Engineer: The target is the copper resistance protein NlpE: MMGNSSEGIEGKWMMTDANIINEDGSVNQEASDYYGVSVEGASWMEFSPDGTFQSGDSGGIDTTLGDTTWEVSGDTLTLTSDSESMVYKFGVSGNTLTLETEVYWGNTVQIVLHRV

The starting minibinder is: GYNLIIDKDEKRVYLEKNGEKALLSKLEIEFFLPFLPAFPKIIIIKNGEVIEIKNKSEKDLKEIRKIIKEIRNQ

Predicted structure:
Amino acid sequence: MMGNSSEGIEGKWMMTDANIINEDGSVNQEASDYYGVSVEGASWMEFSPDGTFQSGDSGGIDTTLGDTTWEVSGDTLTLTSDSESMVYKFGVSGNTLTLETEVYWGNTVQIVLHRV
Amino acid sequence: GYNLIIDKDEKRVYLEKNGEKALLSKLEIEFFLPFLPAFPKIIIIKNGEVIEIKNKSEKDLKEIRKIIKEIRNQ
């Protein structure tokens, strides 16, 4: 059985936090956008039922990954654009989406989003 | 924290911490586009000149995104 229902992650989400987390769990770097109000710096992601992914920011400019698709399996989200993929560990709890992936110098990038 | 370095001359984007740089792949560049507001400092190197941006306006973010997309599409 594939992971949780795609209904959990489907929809539009506004980023509320962006963090880089040290190996010891402490916050290395953080940022916050205004949820639901700000036109500056706010970033959003949209996971459509047809498997397409789109993102943008408060400037009205869509940040497009071309023909980017999303797929979930277990706690794993995979975004695919052209022949490249990026894999995240994801969790949905109520109206909060958390995406995590390991990055540079052993740290973890964490994005926290709130359902619109 | 981490800073972002955008080298237009070499067509490369780096994540920077304490003087060390990590070169970002094209897919990683795309991933970090939503993070642009979060970087405390974004450095642009163009024609040998260093432009440091700390208080990023909406106009700055639009221009930075354009530069990054041009590099990504190389």
């Amino acid at each position: 059985m594939m992971g949780n229902s795609s209904e959990g992650i489907e929809g539009k989400w506004m980023m509320t936090d962006a963090n880089i987390i040290n190996e010891d769990g402490s916050v290395n770097q953080e940022a916050s956008d205004y949820y639901g109000v700000s036109v500056e710096g706010a970033s959003w992601m949209e996971f459509s039922p047809d498997g397409t992914f789109q993102s943008g920011d408060s400037g009205g400019i869509d940040t497009t990954l071309g023909d980017t698709t999303w797929e979930v399996s277990g706690d794993t989200l995979t975004l695919t654009s052209d022949s490249e993929s990026m894999v995240y560990k994801f969790g949905v709890s109520g109206n909060t989406l958390t995406l995590e992936t390991e990055v540079y110098w052993g740290n973890t990038v964490q994005i926290v989003l709130h359902r619109v | 924290g981490y800073n972002l370095i955008i080298d237009k001359d070499e067509k490369r984007v780096y994540l920077e911490k304490n003087g060390e740089k990590a070169l970002l792949s094209k897919l990683e560049i795309e991933f970090f586009l939503p993070f642009l507001p979060a970087f405390p400092k974004i450095i642009i190197i163009k024609n040998g000149e260093v432009i440091e941006i700390k208080n990023k306006s909406e106009k700055d973010l639009k221009e930075i995104r354009k530069i990054i997309k041009e590099i990504r599409n190389q």

Analyst: All structures and binding effects here come from computational prediction, not laboratory measurement.

Engineer: Take E20K, L24Q and F32N. The binder's Glu20 hydrogen-bonds to target Trp105, Leu24 rests on target Tyr104, and Phe32 grazes target Val109. Would this variant be preferred over the start?

Analyst: No, the start is predicted to bind better and stays as the working design. The variant has no reliable placement. Turning two hydrophobic side chains polar may weaken the interface, though the charge reversal could also contribute.

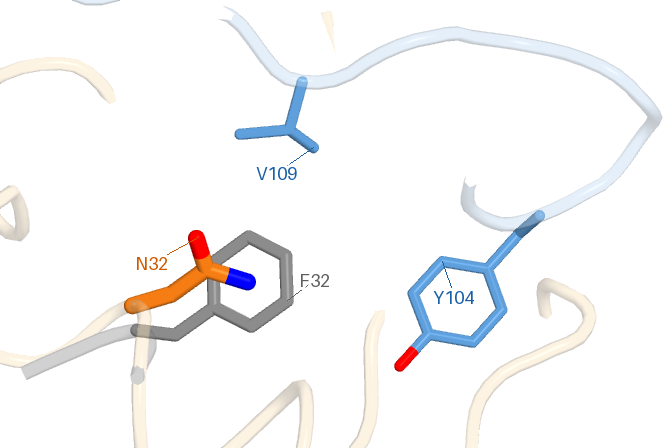
F32N overlaid on the earlier pose near target Tyr104 and Val109, with the old side chain gray, the new one orange and target residues blue. The close-ups each come from a single predicted structure, whose polar contacts are dashed; some don't hold up in repeat predictions, and the text doesn't count them.

Engineer: What is the expected effect of F31V, F35K and P40G? Binder Phe31 nestles among target Met86, Tyr88, Thr101, Val109 and Ile111, and Phe35 meets target Ala18, Val109 and Ile111. Binder Pro40 has no lasting contact.

Analyst: They are expected to diminish binding, and no dependable pose emerges. Valine may underfill that largely hydrophobic patch, lysine brings charge to it, and glycine may loosen the loop.

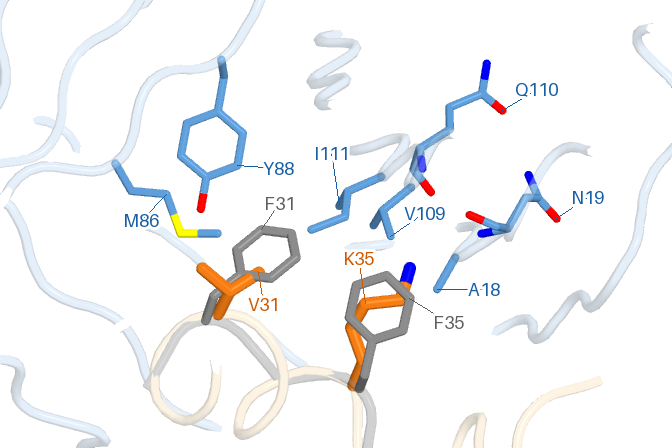
F35K and F31V overlaid on the earlier pose, with target Ala18, Met86, Tyr88, Val109 and Ile111.

Engineer: Any penalty from F31V with E30Q and F35Y? Beside those phenylalanines, the binder's Glu30 lies against target Leu65 and hydrogen-bonds to its backbone.

Analyst: Yes, a predicted penalty, again with uncertain placement. The recurrence of F31V casts suspicion on that shortened side chain, but does not isolate it.

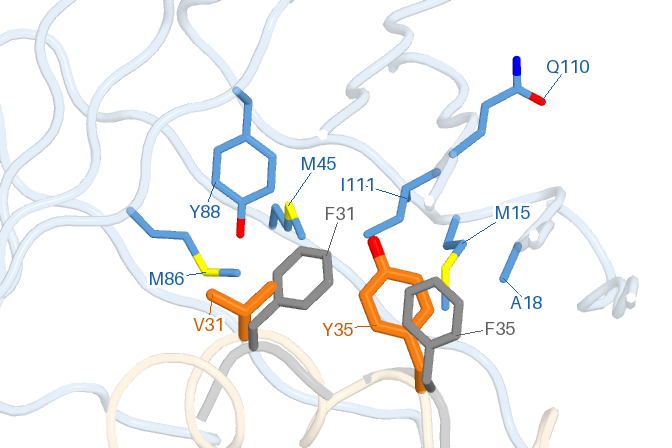
F35Y and F31V overlaid on the earlier pose, with target Ala18, Met86, Tyr88 and Ile111.

Engineer: Would Y2F, L27F and E30S be preferred? Binder Tyr2 touches target Trp105 and hydrogen-bonds to Asn107 and the Tyr104 backbone. Binder Leu27 lies along target Glu84, Ser85 and Met86, while Glu30 meets target Leu65.

Analyst: No, predicted binding is about level, so the working design stands. Binder Phe27 reaches further, including to target Leu79 and Thr80, but Phe2 and Ser30 lose their predecessors' hydrogen bonds. Gains and losses may cancel.

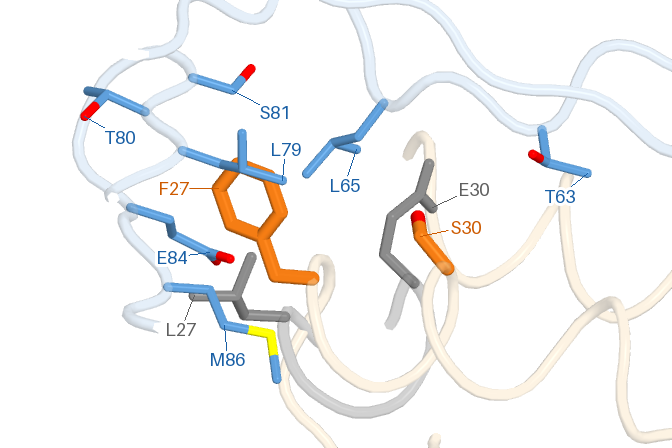
L27F and E30S with target Thr63, Leu65, Leu79, Thr80, Glu84 and Met86.

Engineer: What should I expect from E20V, F31L and L33M? Binder Glu20 bonds to target Trp105, Phe31 occupies the hydrophobic patch, and Leu33 touches target Thr63.

Analyst: Weaker predicted binding, with no trustworthy pose. Leucine may lack the reach needed at binder position 31, although either other replacement could be responsible.

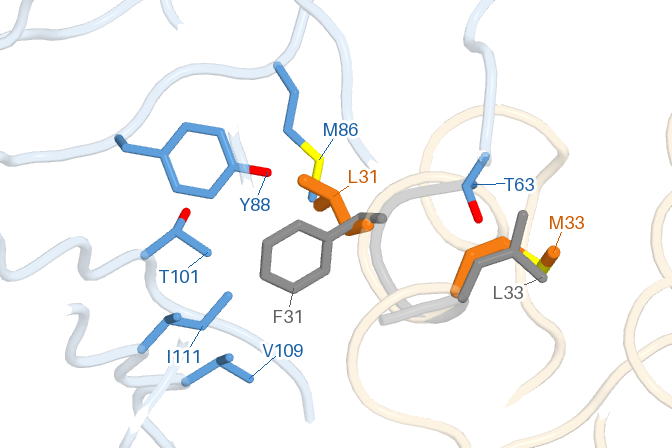
F31L and L33M overlaid on the earlier pose, with target Thr63, Met86, Tyr88 and Ile111.

Engineer: Any penalty from E20Q, L23V and E30T? The binder's glutamates hydrogen-bond to target Trp105 and the Leu65 backbone, and its Leu23 makes no consistent contact.

Analyst: None; it's a large predicted bonus, and this becomes the working design. Binder Gln20 still rests on target Trp105, Val23 brushes target Tyr104, and Thr30 skims target Ser55, Thr63 and Leu65. Binder Lys26 and Leu27 now reach target Leu65, and Arg72 bonds to the target's Thr63 backbone. Shedding negative charges may suit this acidic target, but no single replacement can take the credit.

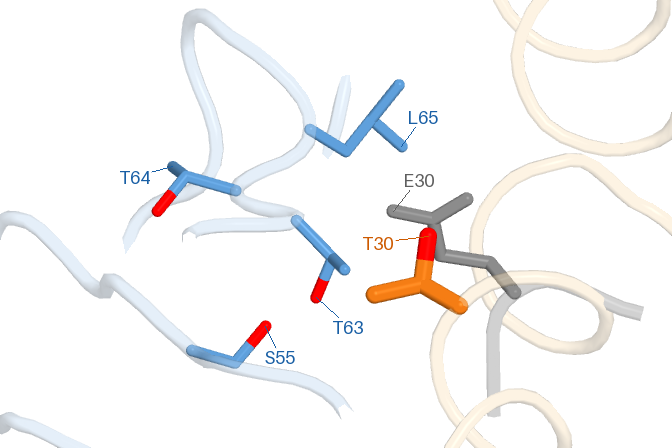
E30T with target Ser55, Thr63, Thr64 and Leu65.

Engineer: Would S25Y be preferred over that? Binder Ser25, in the loop before the first helix, only grazes target Glu84.

Analyst: No, the working design is predicted to bind far better. The variant's placement is unresolved. A bulky ring may not fit this turn.

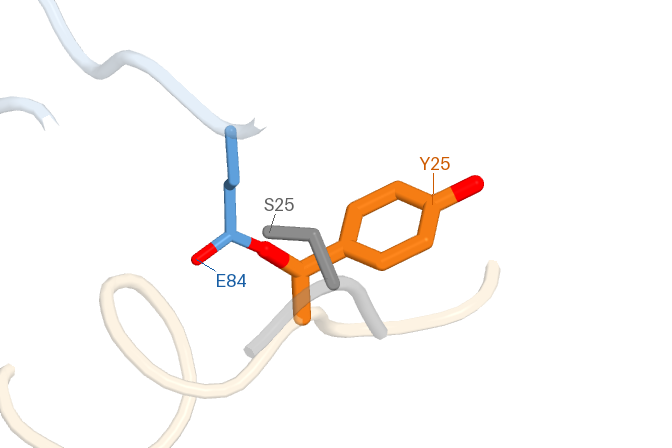
S25Y beside target Glu84.

Engineer: And the expected effect of S25G, at the same light contact with target Glu84?

Analyst: It is expected to diminish binding greatly, also without a reliable pose, so bulk cannot be the whole story. Serine may help cap the helix or offer its hydroxyl to target Glu84, in a geometry neither replacement reproduces.

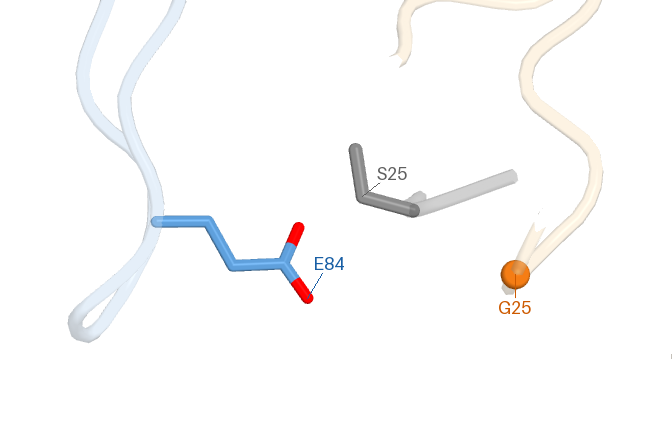
S25G overlaid on the earlier pose beside target Glu84.

Engineer: Any penalty from Q20K, S25T and P34K? Binder Gln20 touches target Trp105, Ser25 borders target Glu84, and Pro34 sits against target Met15 and Ser43.

Analyst: Yes, a large predicted penalty. Binder Lys20 and Thr25 keep those partners, and Lys34 hydrogen-bonds to target Ser43 and reaches Met45. However, binder Phe35 loses target Tyr35 and Val39, so proline may have been holding its loop in shape.

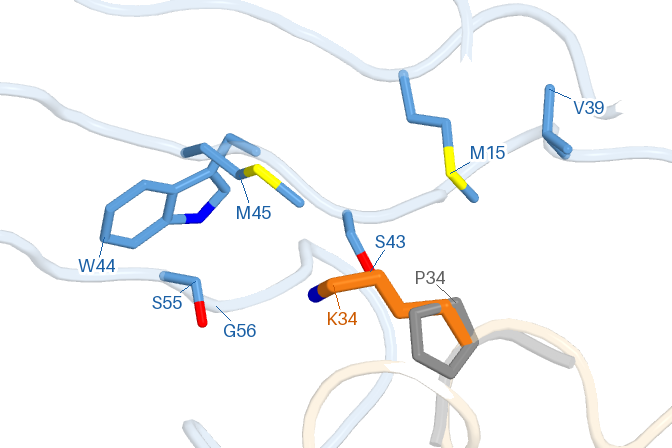
P34K with target Met15, Val39, Ser43 and Met45.

Engineer: Would E16S, A38P and K69E be preferred? Binder Glu16 brushes target Trp105, and Ala38 tucks against target Tyr34 and Tyr35. Binder Lys69 touches target Thr63 and forms a salt bridge with Asp57.

Analyst: No, predicted binding is far better for the working design, and the variant finds no convincing pose. Glutamate could repel target Asp57, and proline could distort the loop facing the tyrosines.

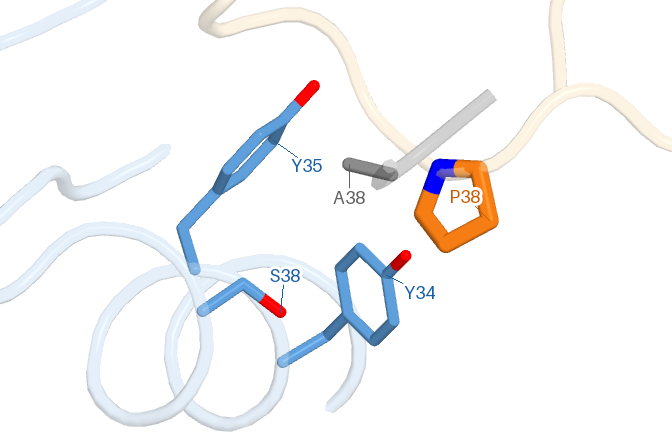
A38P with target Tyr34, Tyr35 and Ser38.

Engineer: What do you expect from K17L, P37T and R72A? Binder Lys17 lies on target Trp105. Binder Pro37 touches target Ser38 and makes a backbone hydrogen bond to Tyr34, while Arg72 touches target Leu65 and bonds to the Thr63 backbone.

Analyst: A steep drop in predicted binding. Binder Leu17 retains target Trp105, and Thr37 bonds to the target's Ser38 backbone. Binder Ala72 keeps target Leu65 but loses the hydrogen bond. That loss, or a more flexible loop, may account for the drop.

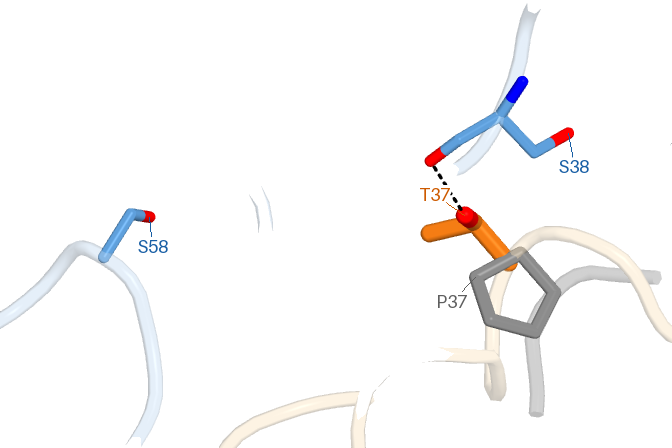
P37T with target Ser38 and Ser58.

Engineer: Any penalty from K17H, A22P and T30S? Binder Lys17 and Ala22 both meet target Trp105, Ala22 also meets target Tyr104, and Thr30 skims the region around target Leu65.

Analyst: Yes, a heavy one is predicted. Binder His17 and Pro22 keep their partners and Ser30 touches target Leu65, but binder Tyr2 loses target Val103 and its bond to the Tyr104 backbone. Proline lacks a backbone NH, so it may disturb the binder's sheet.

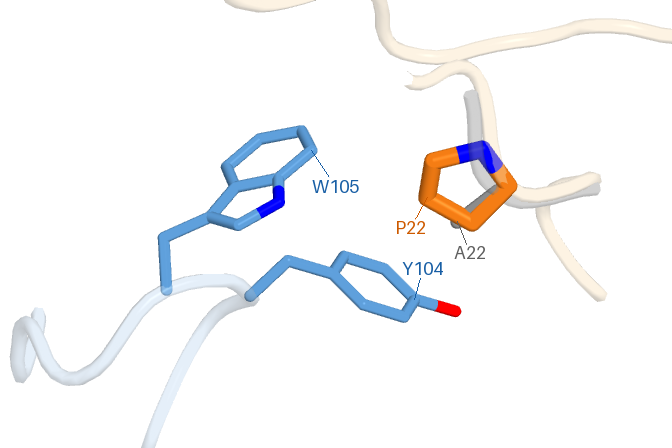
A22P with target Tyr104 and Trp105.

Engineer: Would T30V, P34L and F35L be preferred? Binder Thr30 lies near target Leu65, Pro34 against target Met15 and Ser43, and Phe35 among target Ala18, Tyr35, Val39 and Ile111.

Analyst: No, the working design is strongly favored in the predictions. Binder Val30 meets target Leu65, Leu34 meets target Met15 and Ile111, and Leu35 meets target Ala18, Asn19 and Val109. The pose shifts, separating binder Leu24 from target Tyr104. Hydrophobicity alone seems insufficient here; shape probably matters too.

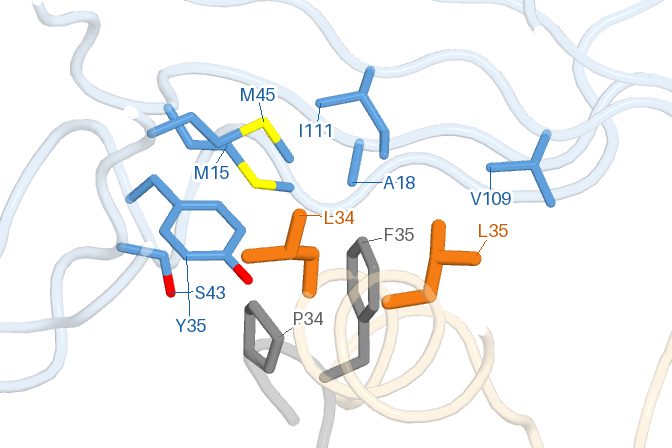
P34L and F35L with target Met15, Ala18, Tyr35, Val109 and Ile111.

Engineer: What is the expected effect of E16R, P34M and R72E? Binder Glu16 grazes target Trp105, Pro34 meets target Met15 and Ser43, and Arg72 bonds to the target's Thr63 backbone.

Analyst: Binding is expected to fall sharply. Binder Arg16 still only grazes its partner, Met34 adds target Met45, and Glu72 loses the hydrogen bond. Each variant replacing binder Pro34 has fared badly, suggesting its rigidity matters, though none isolates it.

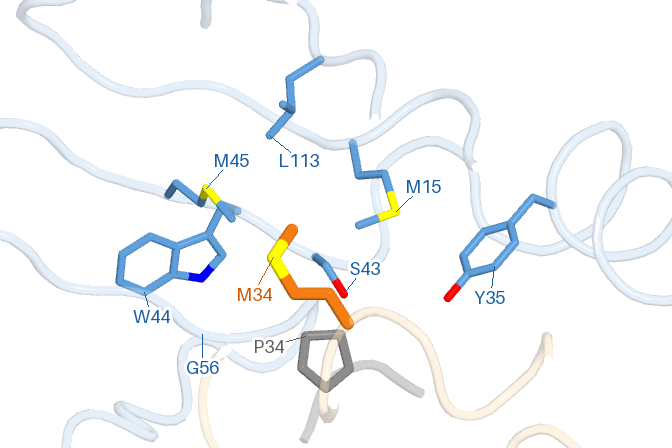
P34M with target Met15, Ser43 and Met45.

Engineer: Any penalty from K69M alone? Binder Lys69, on the second helix, pairs with target Asp57 and touches Thr63.

Analyst: None; it's a predicted bonus, and this becomes the working design. Binder Met69 gives up the salt bridge and keeps target Thr63. The contacts don't explain the gain, though methionine may be easier to bury while binder Arg65 still pairs with target Asp57.

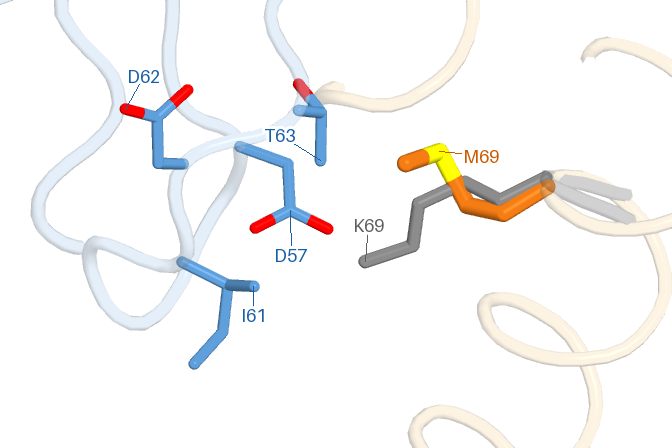
K69M with target Asp57, Ile61, Asp62 and Thr63.

Engineer: Would L27A, P37R and A38N be preferred? Binder Leu27 spans target Leu65, Thr80, Ser81 and Glu84 through Met86. Binder Pro37 touches target Ser38, and Ala38 meets target Tyr34 and Tyr35.

Analyst: No, the working design is predicted to bind far better, and the variant cannot be placed with confidence. Alanine probably gives up much of leucine's broad contact, while the loop replacements may disrupt the fit against the target's helix.

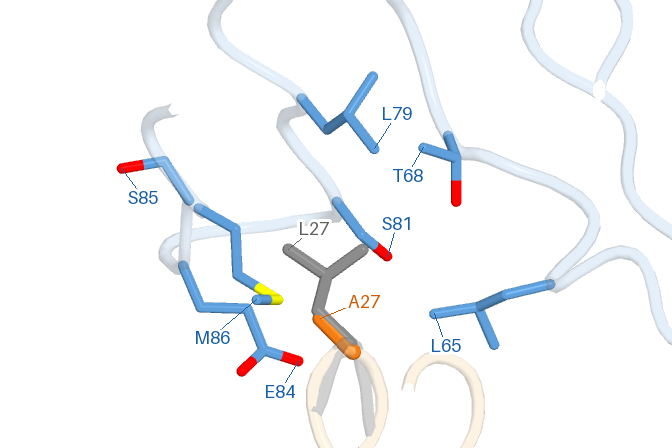
L27A overlaid on the earlier pose, with target Leu65, Ser81, Glu84, Ser85 and Met86.

Engineer: What should I expect from K21A, F31M and R65L? Binder Lys21 brushes target Trp105, Phe31 fills the hydrophobic patch, and Arg65 forms a salt bridge with target Asp57.

Analyst: Essentially no predicted effect, so the working design stands. Binder Ala21 still brushes target Trp105, and Leu65 lies against target Asp57 and Ile61. Binder Met31 keeps target Met86 and Tyr88 and reaches Met45, Phe53 and Leu79. Its length and flexibility may allow a fit that valine and leucine cannot achieve.

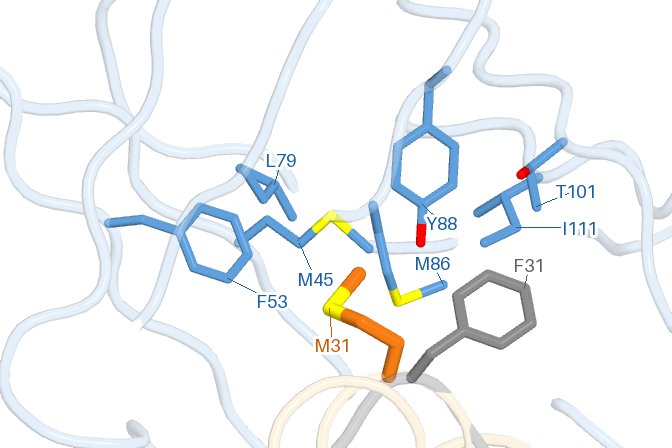
F31M with target Met45, Phe53, Leu79, Met86 and Tyr88.

Engineer: Which design is best overall?

Analyst: The one carrying E20Q, L23V, E30T and K69M, predicted to bind far better than the start, with a confidently modelled interface: GYNLIIDKDEKRVYLEKNGQKAVLSKLEITFFLPFLPAFPKIIIIKNGEVIEIKNKSEKDLKEIRKIIMEIRNQ

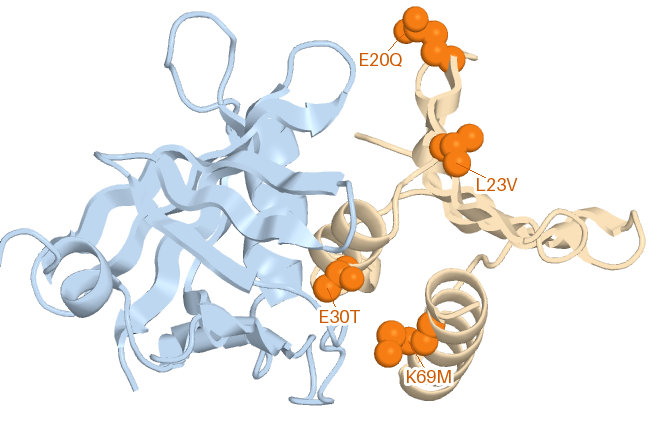
The final complex, with the target pale blue, the binder pale orange and side chains that differ from the start as orange spheres.

Engineer: What does this target want from a binder?

Analyst: The predictions favor a hydrophobic center, with binder Phe31, or possibly methionine, against target Met86 and Tyr88, flanked by Phe35 and a sizable nonpolar residue at binder position 27. The binder's Tyr2, Leu15, Lys17, Ala22, Leu24 and Glu28 surround target Tyr104 and Trp105.

At the edges, they favor binder Gln20, Val23 and Thr30 as a set, methionine over lysine at 69, and Arg72 bonding to the target backbone. Salt bridges to target Asp57 appear dispensable. The clearest position to preserve is binder Ser25, which hydrogen-bonds to target Glu84 in the final model.

On the less certain evidence of combined replacements, the predictions also argue against shrinking binder Leu27, removing Pro34 or Pro37, introducing proline at 22 or 38, and placing glutamate at 69 or 72.